Mutating a minibinder against a CinA C-terminal domain-containing protein

The target is a CinA C-terminal domain-containing protein from Rhodopirellula, possibly one domain of it, with this sequence: MTTTGASANETTDPRVVATDLVSQLKQSQHRLILAESCTCGAAAAAIGSVPGASNVFCGSAVTYRETTKQAWLGITTIDLAQFTAESEEITNQMAAAILQNTPDATIAAAITGHFGPDAPPALDGVIFVAVQQRGRELETQRVVLRSSTRQARQTEATAGLLTAIQQSLIASGQTTE

The site is a mostly helical patch, approached by a 66-residue minibinder that starts as: SEEERKRALFEELAQPLYERVVAPSAGGDRAAAALAEFRALFRGLYLEIFGTPDSDEDFDEFIRRQ

Initially, the binder's first helix rests Leu13 on target Ile78 and Ala81, and Leu17 on Ala81, while its Arg20 reaches target Glu66, Leu80 and Thr84. Its second helix lays Glu37, Leu41, Leu45, Glu48 and Ile49 along two target stretches, Arg65 to Thr67 and Thr76 to Ile78.

Every structure and binding outcome here is computed rather than measured. Each design mutates the best binder so far, called the template.

1. Is the p.Val21His variant a stronger or weaker binder than the template? Stronger, by prediction. Val21, on the first helix, only grazes target Glu66, whereas histidine packs against it and forms a hydrogen bond. A polar ring seems to suit this acidic neighbor, and the design becomes the template.

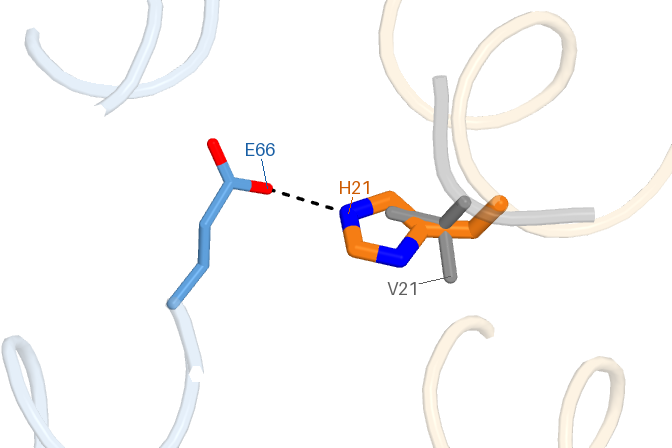
The p.Val21His mutation beside target Glu66, with the old side chain gray, the new one orange and the target blue. Only one of the repeated predictions is pictured each time, with dashes for its possible hydrogen bonds; the description keeps to bonds found in a majority of the models.

2. Is this binder improved by p.Leu17Phe/p.Ile49Phe? It appears not; predicted binding worsens greatly. Leu17 and Ile49, one on each interface helix, rest against target Ala81 and Ile78 respectively. With both enlarged, no reliable binding arrangement emerges, perhaps because the rings crowd the interface.

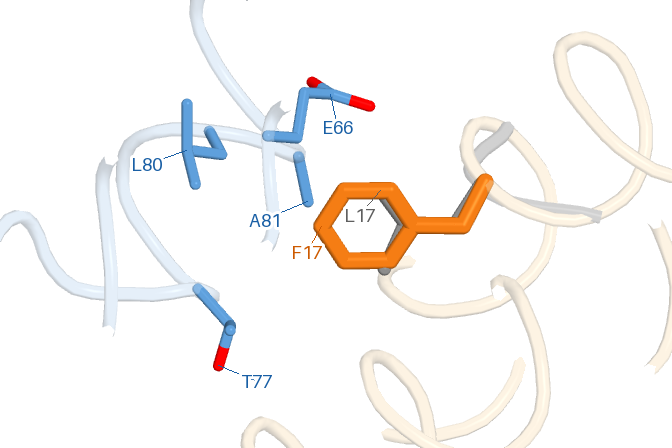
The p.Leu17Phe mutation with target Glu66, Thr77, Leu80 and Ala81.

3. Would you agree that p.Gly44Ser/p.Asp56Glu makes a better binder than the template? Yes, it is predicted to bind better. Gly44, on the second helix, scarcely meets target Thr77, but serine hydrogen-bonds to it. Position 56, on the third helix, has no lasting contact either way, so serine is the likelier contributor, though it is not tested alone. Both mutations carry forward.

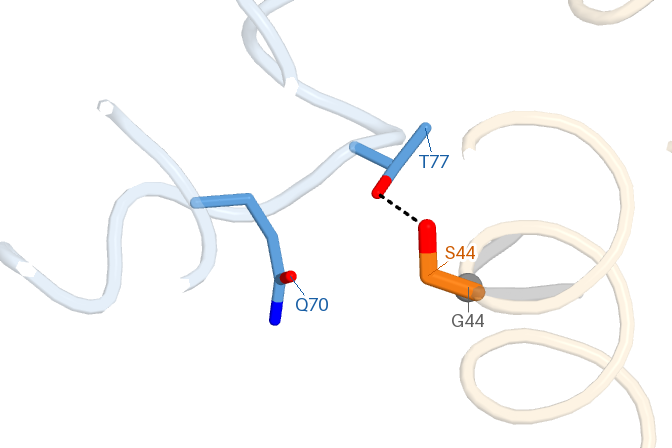
The p.Gly44Ser mutation near target Gln70 and Thr77.

4. Where does p.Asp29Glu/p.Glu37Gln/p.Asp58Leu belong: stronger binder, weaker binder or no change? Weaker binder, as modelled. Glu37, on the second helix, forms a salt bridge with target Arg65, while neutral glutamine merely brushes that region. The lost charge pair may explain the decline, although the mutations at loop position 29 and third-helix position 58, neither in steady contact, could contribute.

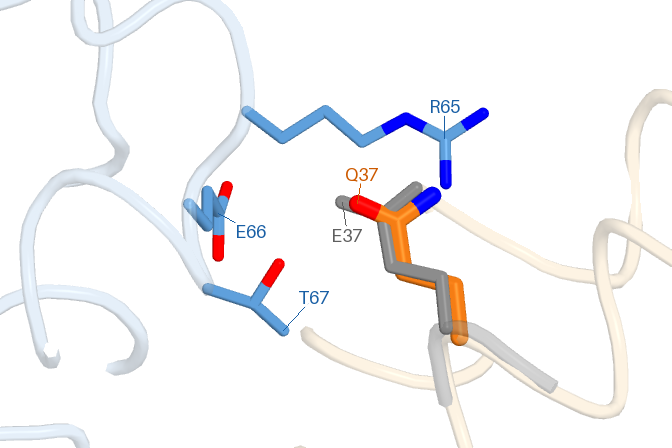
The p.Glu37Gln mutation with target Arg65, Glu66 and Thr67.

5. Is p.Leu13Tyr/p.Arg20Gly/p.Glu48Asn harmful or helpful to the complex? Very harmful, by prediction. In the template, Leu13 covers target Ile78 and Ala81, Arg20 pairs with target Glu66, and Glu48 hydrogen-bonds to target Thr77 and Ile78. The variant cannot be placed confidently, and no single mutation can take the blame.

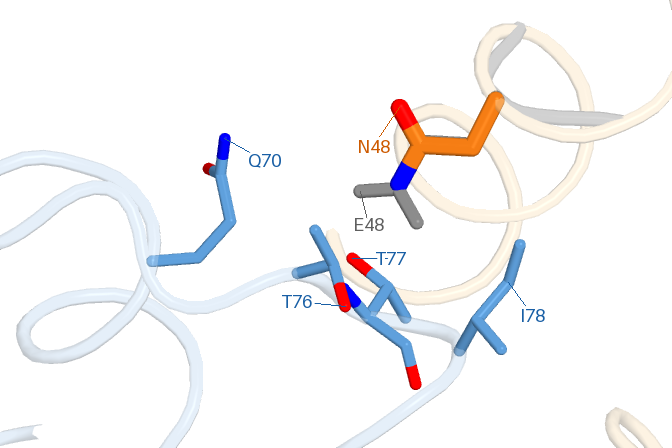
The p.Glu48Asn mutation overlaid on the template's pose, with target Gln70, Thr76, Thr77 and Ile78.

6. Does p.His21Ile/p.Ser25Ala/p.Asp60Glu give a stronger or weaker binder than the template? Weaker, the prediction says. Isoleucine cannot reproduce the hydrogen bond from His21 to target Glu66 and hardly reaches that residue. This is the probable cause, since binder positions 25 and 60 make no steady contact before or after.

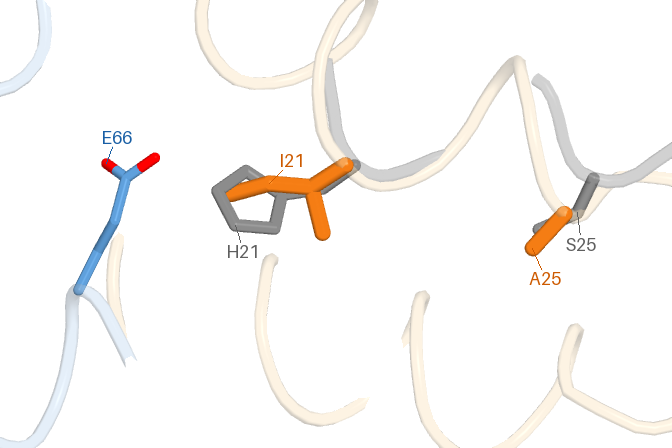
The p.His21Ile/p.Ser25Ala mutations with target Glu66.

7. Is the binder improved by p.Arg20Ser/p.Ser44Asn/p.Glu48Thr? It appears not; computed binding is far worse. Arg20 hydrogen-bonds to the backbone of target Leu80, and Ser44 and Glu48 both bond to target Thr77. No dependable complex emerges after their replacement, possibly because the shorter side chains at 20 and 48 cannot span the gap.

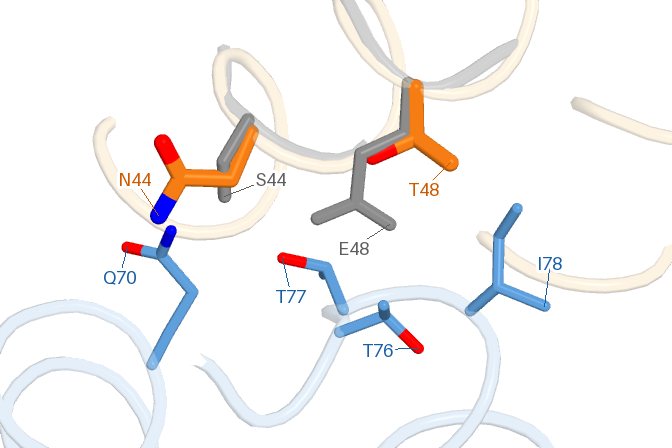
The p.Ser44Asn/p.Glu48Thr mutations overlaid on the template's pose, with target Gln70 and Thr76 to Ile78.

8. Would you agree that p.Arg20Glu/p.His21Phe/p.Leu45Ala outperforms the template? No, it is expected to bind far worse. Arg20 and His21 both engage target Glu66, and Leu45 covers target Thr77 and Ile78. The variant's placement is uncertain. Charge reversal, a missing hydrogen bond donor and a smaller hydrophobic side chain could each play a part.

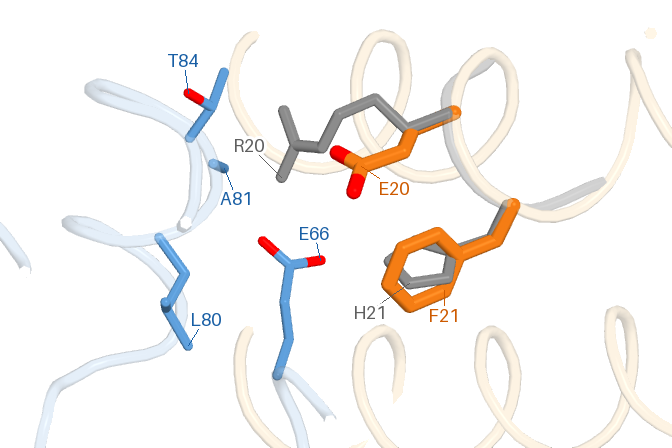
The p.Arg20Glu/p.His21Phe mutations overlaid on the template's pose, with target Glu66, Leu80, Ala81 and Thr84.

9. Which bin fits p.Arg20Gln/p.Arg30Glu/p.Glu48Met: stronger, weaker or unchanged? Much weaker, by prediction. Glutamine lacks the charge Arg20 offers target Glu66, and methionine lacks the oxygens Glu48 offers target Thr77 and Ile78. These losses plausibly explain why no convincing complex appears, as Arg30, in a binder loop, has no steady contact to lose.

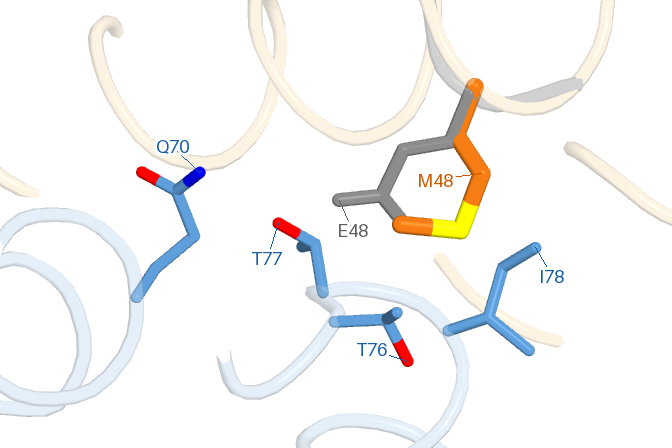
The p.Glu48Met mutation overlaid on the template's pose, with target Gln70 and Thr76 to Ile78.

10. Is p.Glu37Asp/p.Leu41Ser harmful or helpful? Very harmful to the modelled complex. Aspartate keeps the charge of Glu37 but loses its salt bridge to target Arg65, probably through shorter reach. Leu41 packs against target Glu66, Thr67 and Thr77, whereas serine only skims Thr77. The binder also loses His21's packing and Ser44's hydrogen bond.

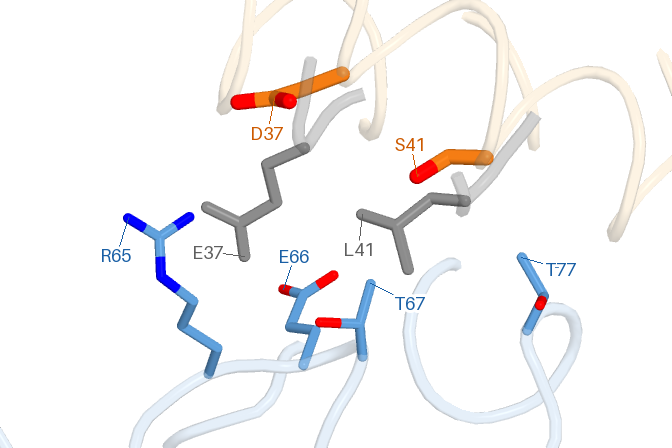
The p.Glu37Asp/p.Leu41Ser mutations with target Arg65, Glu66, Thr67 and Thr77.

11. Is the p.Leu45His variant stronger or weaker than the template? Far weaker in predicted binding. Leu45, on the second helix, lies against target Thr77 and Ile78, and with histidine no trustworthy arrangement is found. A polar, flat ring probably fits this largely nonpolar spot poorly.

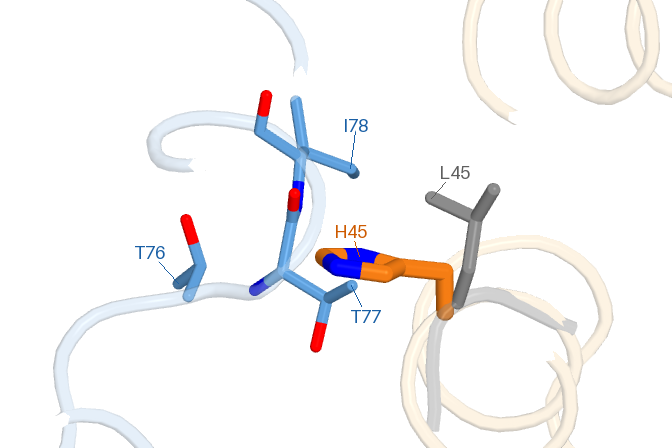
The p.Leu45His mutation overlaid on the template's pose, with target Thr76, Thr77 and Ile78.

12. Is the binder improved by p.His21Ile alone? It appears not; predicted binding worsens. Histidine's hydrogen bond and packing with target Glu66 give way to a glancing contact, and binder Ser44 loses its bond to target Thr77. Isoleucine resembles the original valine, supporting the inference that position 21 benefits from hydrogen bonding.

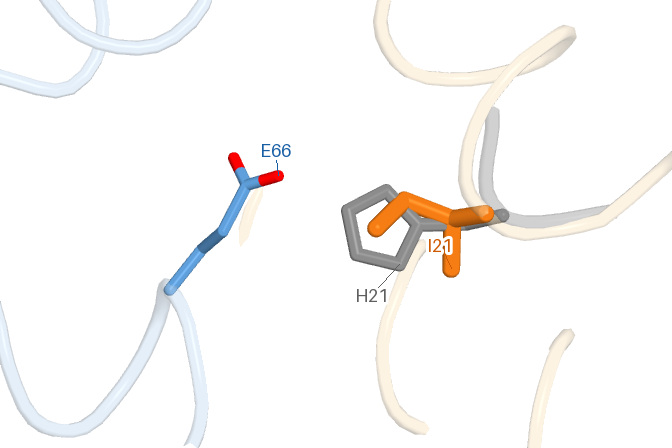
The p.His21Ile mutation beside target Glu66.

13. Would you agree that p.Arg7Glu/p.Pro16Lys/p.Ser55Thr makes a better binder? Yes, computed binding improves. Binder positions 7 and 55 have no steady contact, and Lys16 only brushes target Ala81 and Gln82, where proline brushed Ala81. Nearby, Arg20 gains packing on target Ala81 and hydrogen bonds to its backbone and to Thr84, but loses the Glu66 salt bridge. Binder Glu37 stops packing against target Arg65. Removing proline may relax the first helix, though no mutation is isolated. All three join the template.

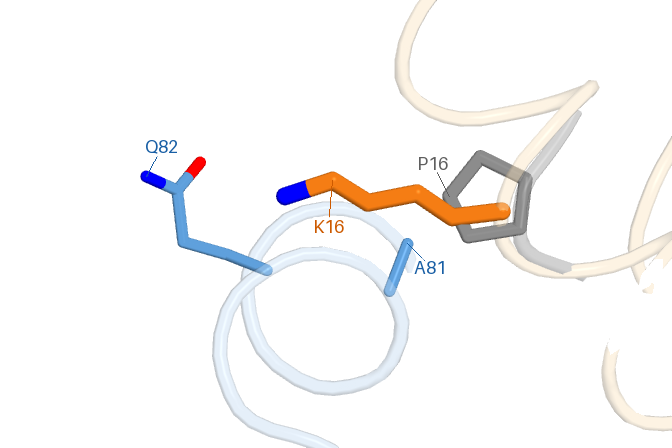
The p.Pro16Lys mutation near target Ala81 and Gln82.

14. Where does p.Leu41Asn belong: stronger, weaker or unchanged? Weaker, as modelled. Leucine's packing on target Glu66, Thr67 and Thr77 dwindles to light contact. Binder Arg20 loses some contacts, and Ser44 rests on target Thr77 without hydrogen-bonding. Together with the earlier serine variant, this suggests position 41 needs nonpolar bulk despite its polar neighbors.

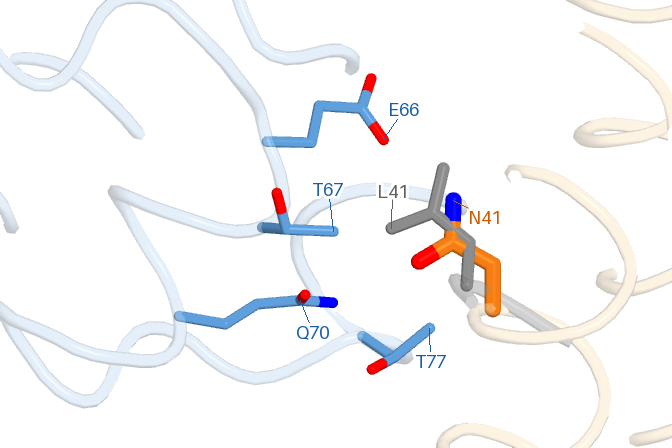
The p.Leu41Asn mutation with target Glu66, Thr67, Gln70 and Thr77.

15. Is p.Glu37Tyr/p.Ala40Asn/p.Ser44Ile harmful or helpful? Very harmful, the prediction indicates. In the template's second helix, Glu37 and Ala40 sit lightly around target Thr67, and Ser44 hydrogen-bonds to target Thr77. The variant has no reliable placement. Three larger side chains may crowd this face, and isoleucine lacks serine's hydroxyl.

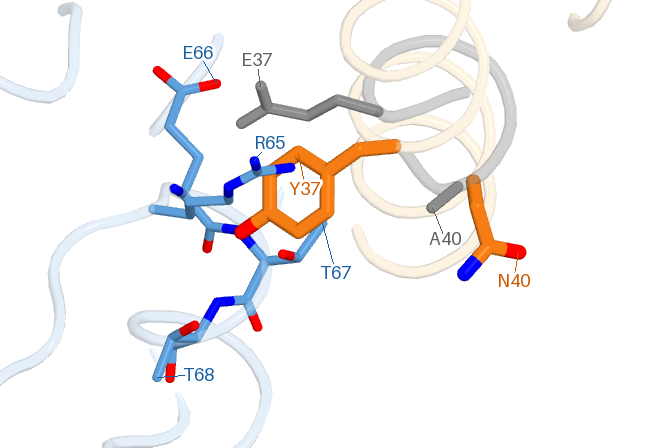
The p.Glu37Tyr/p.Ala40Asn mutations overlaid on the template's pose, with target Arg65 to Thr68.

16. Does p.Glu48Met alone give a stronger or weaker binder? A far weaker one, by prediction. Methionine still packs against target Thr76 and Ile78, but loses glutamate's hydrogen bonds to the Thr77 side chain and the backbone of Thr77 and Ile78. Similar length apparently cannot substitute for a carboxylate that accepts these bonds.

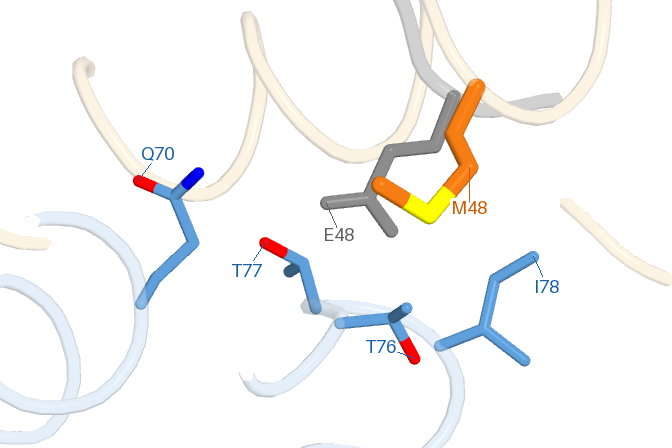
The p.Glu48Met mutation with target Gln70, Thr76, Thr77 and Ile78.

17. Is the binder improved by p.Leu17Phe alone? It appears not; modelled binding worsens sharply. Leu17, on the first helix, packs against target Ala81, and phenylalanine leaves no credible docking arrangement. Both are hydrophobic, so size or shape is the likely problem.

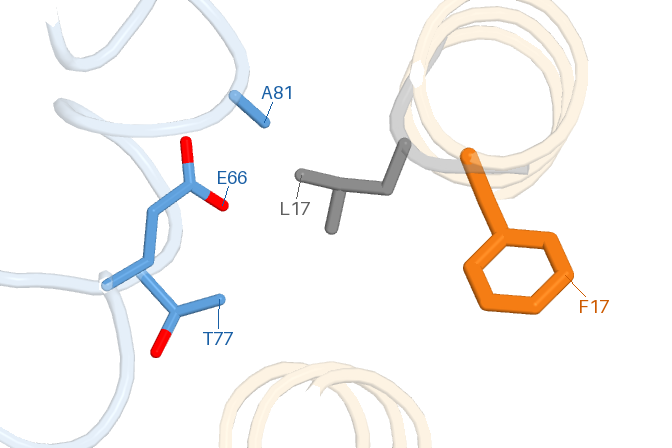
The p.Leu17Phe mutation overlaid on the template's pose, with target Glu66, Thr77 and Ala81.

18. Would you agree that p.Arg20Phe outperforms the template? No, it is predicted to bind far worse. Arg20 hydrogen-bonds to target Thr84 and the backbone of Leu80 and Ala81, whereas phenylalanine keeps no steady contact. The binder shifts, and its Leu41 and Ser44 lose their hold on target Thr77, suggesting that arginine helps position the whole interface.

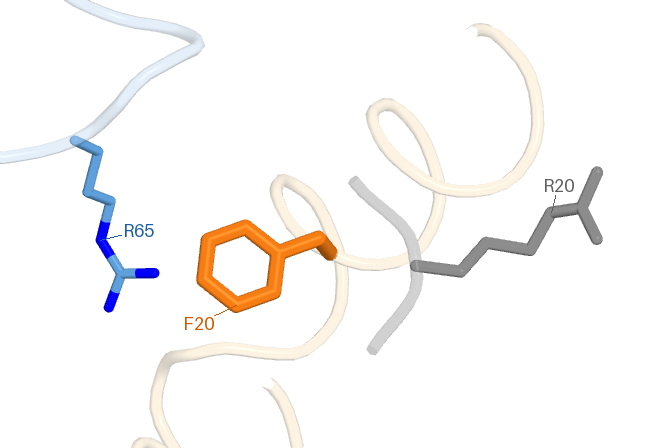
The p.Arg20Phe mutation with target Arg65, the old binder overlaid on the new pose.

The best binder is design 13, predicted to be far better than the start. It carries p.Arg7Glu/p.Pro16Lys/p.Val21His/p.Gly44Ser/p.Ser55Thr/p.Asp56Glu, and its interface is modelled with confidence.

Its sequence is: SEEERKEALFEELAQKLYERHVAPSAGGDRAAAALAEFRALFRSLYLEIFGTPDTEEDFDEFIRRQ

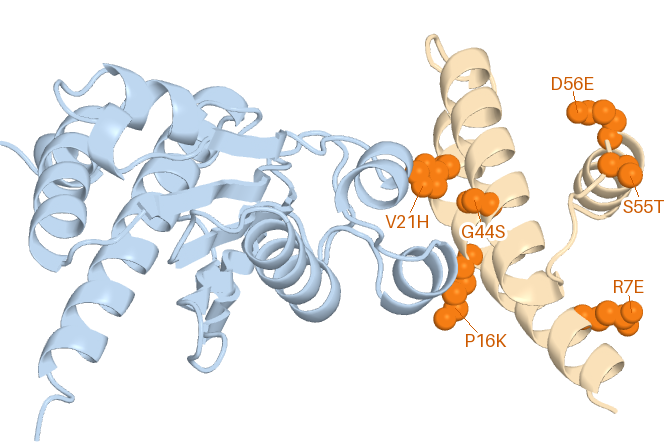
The whole final complex, with the target pale blue, the binder pale orange and side chains that differ from the start as orange spheres.

Against this target, the predictions favor an aliphatic face spread over two helices. Binder Leu13, Leu17, Leu45 and Ile49 cover target Thr77, Ile78 and Ala81, while binder Leu41 spans target Glu66, Thr67 and Thr77. Around that face they favor hydrogen-bonding side chains: arginine at 20 for target Leu80, Ala81 and Thr84, histidine at 21 for target Glu66, and glutamate at 48 for target Thr77 and Ile78. Serine at 44, glutamate at 37 and lysine in place of proline at 16 also look favorable, although that evidence comes only from combined mutations.

The predictions argue against phenylalanine at 17 or 20, polar replacements for the leucines at 41 and 45, and nonpolar side chains that give up the hydrogen bonds at 21 and 48.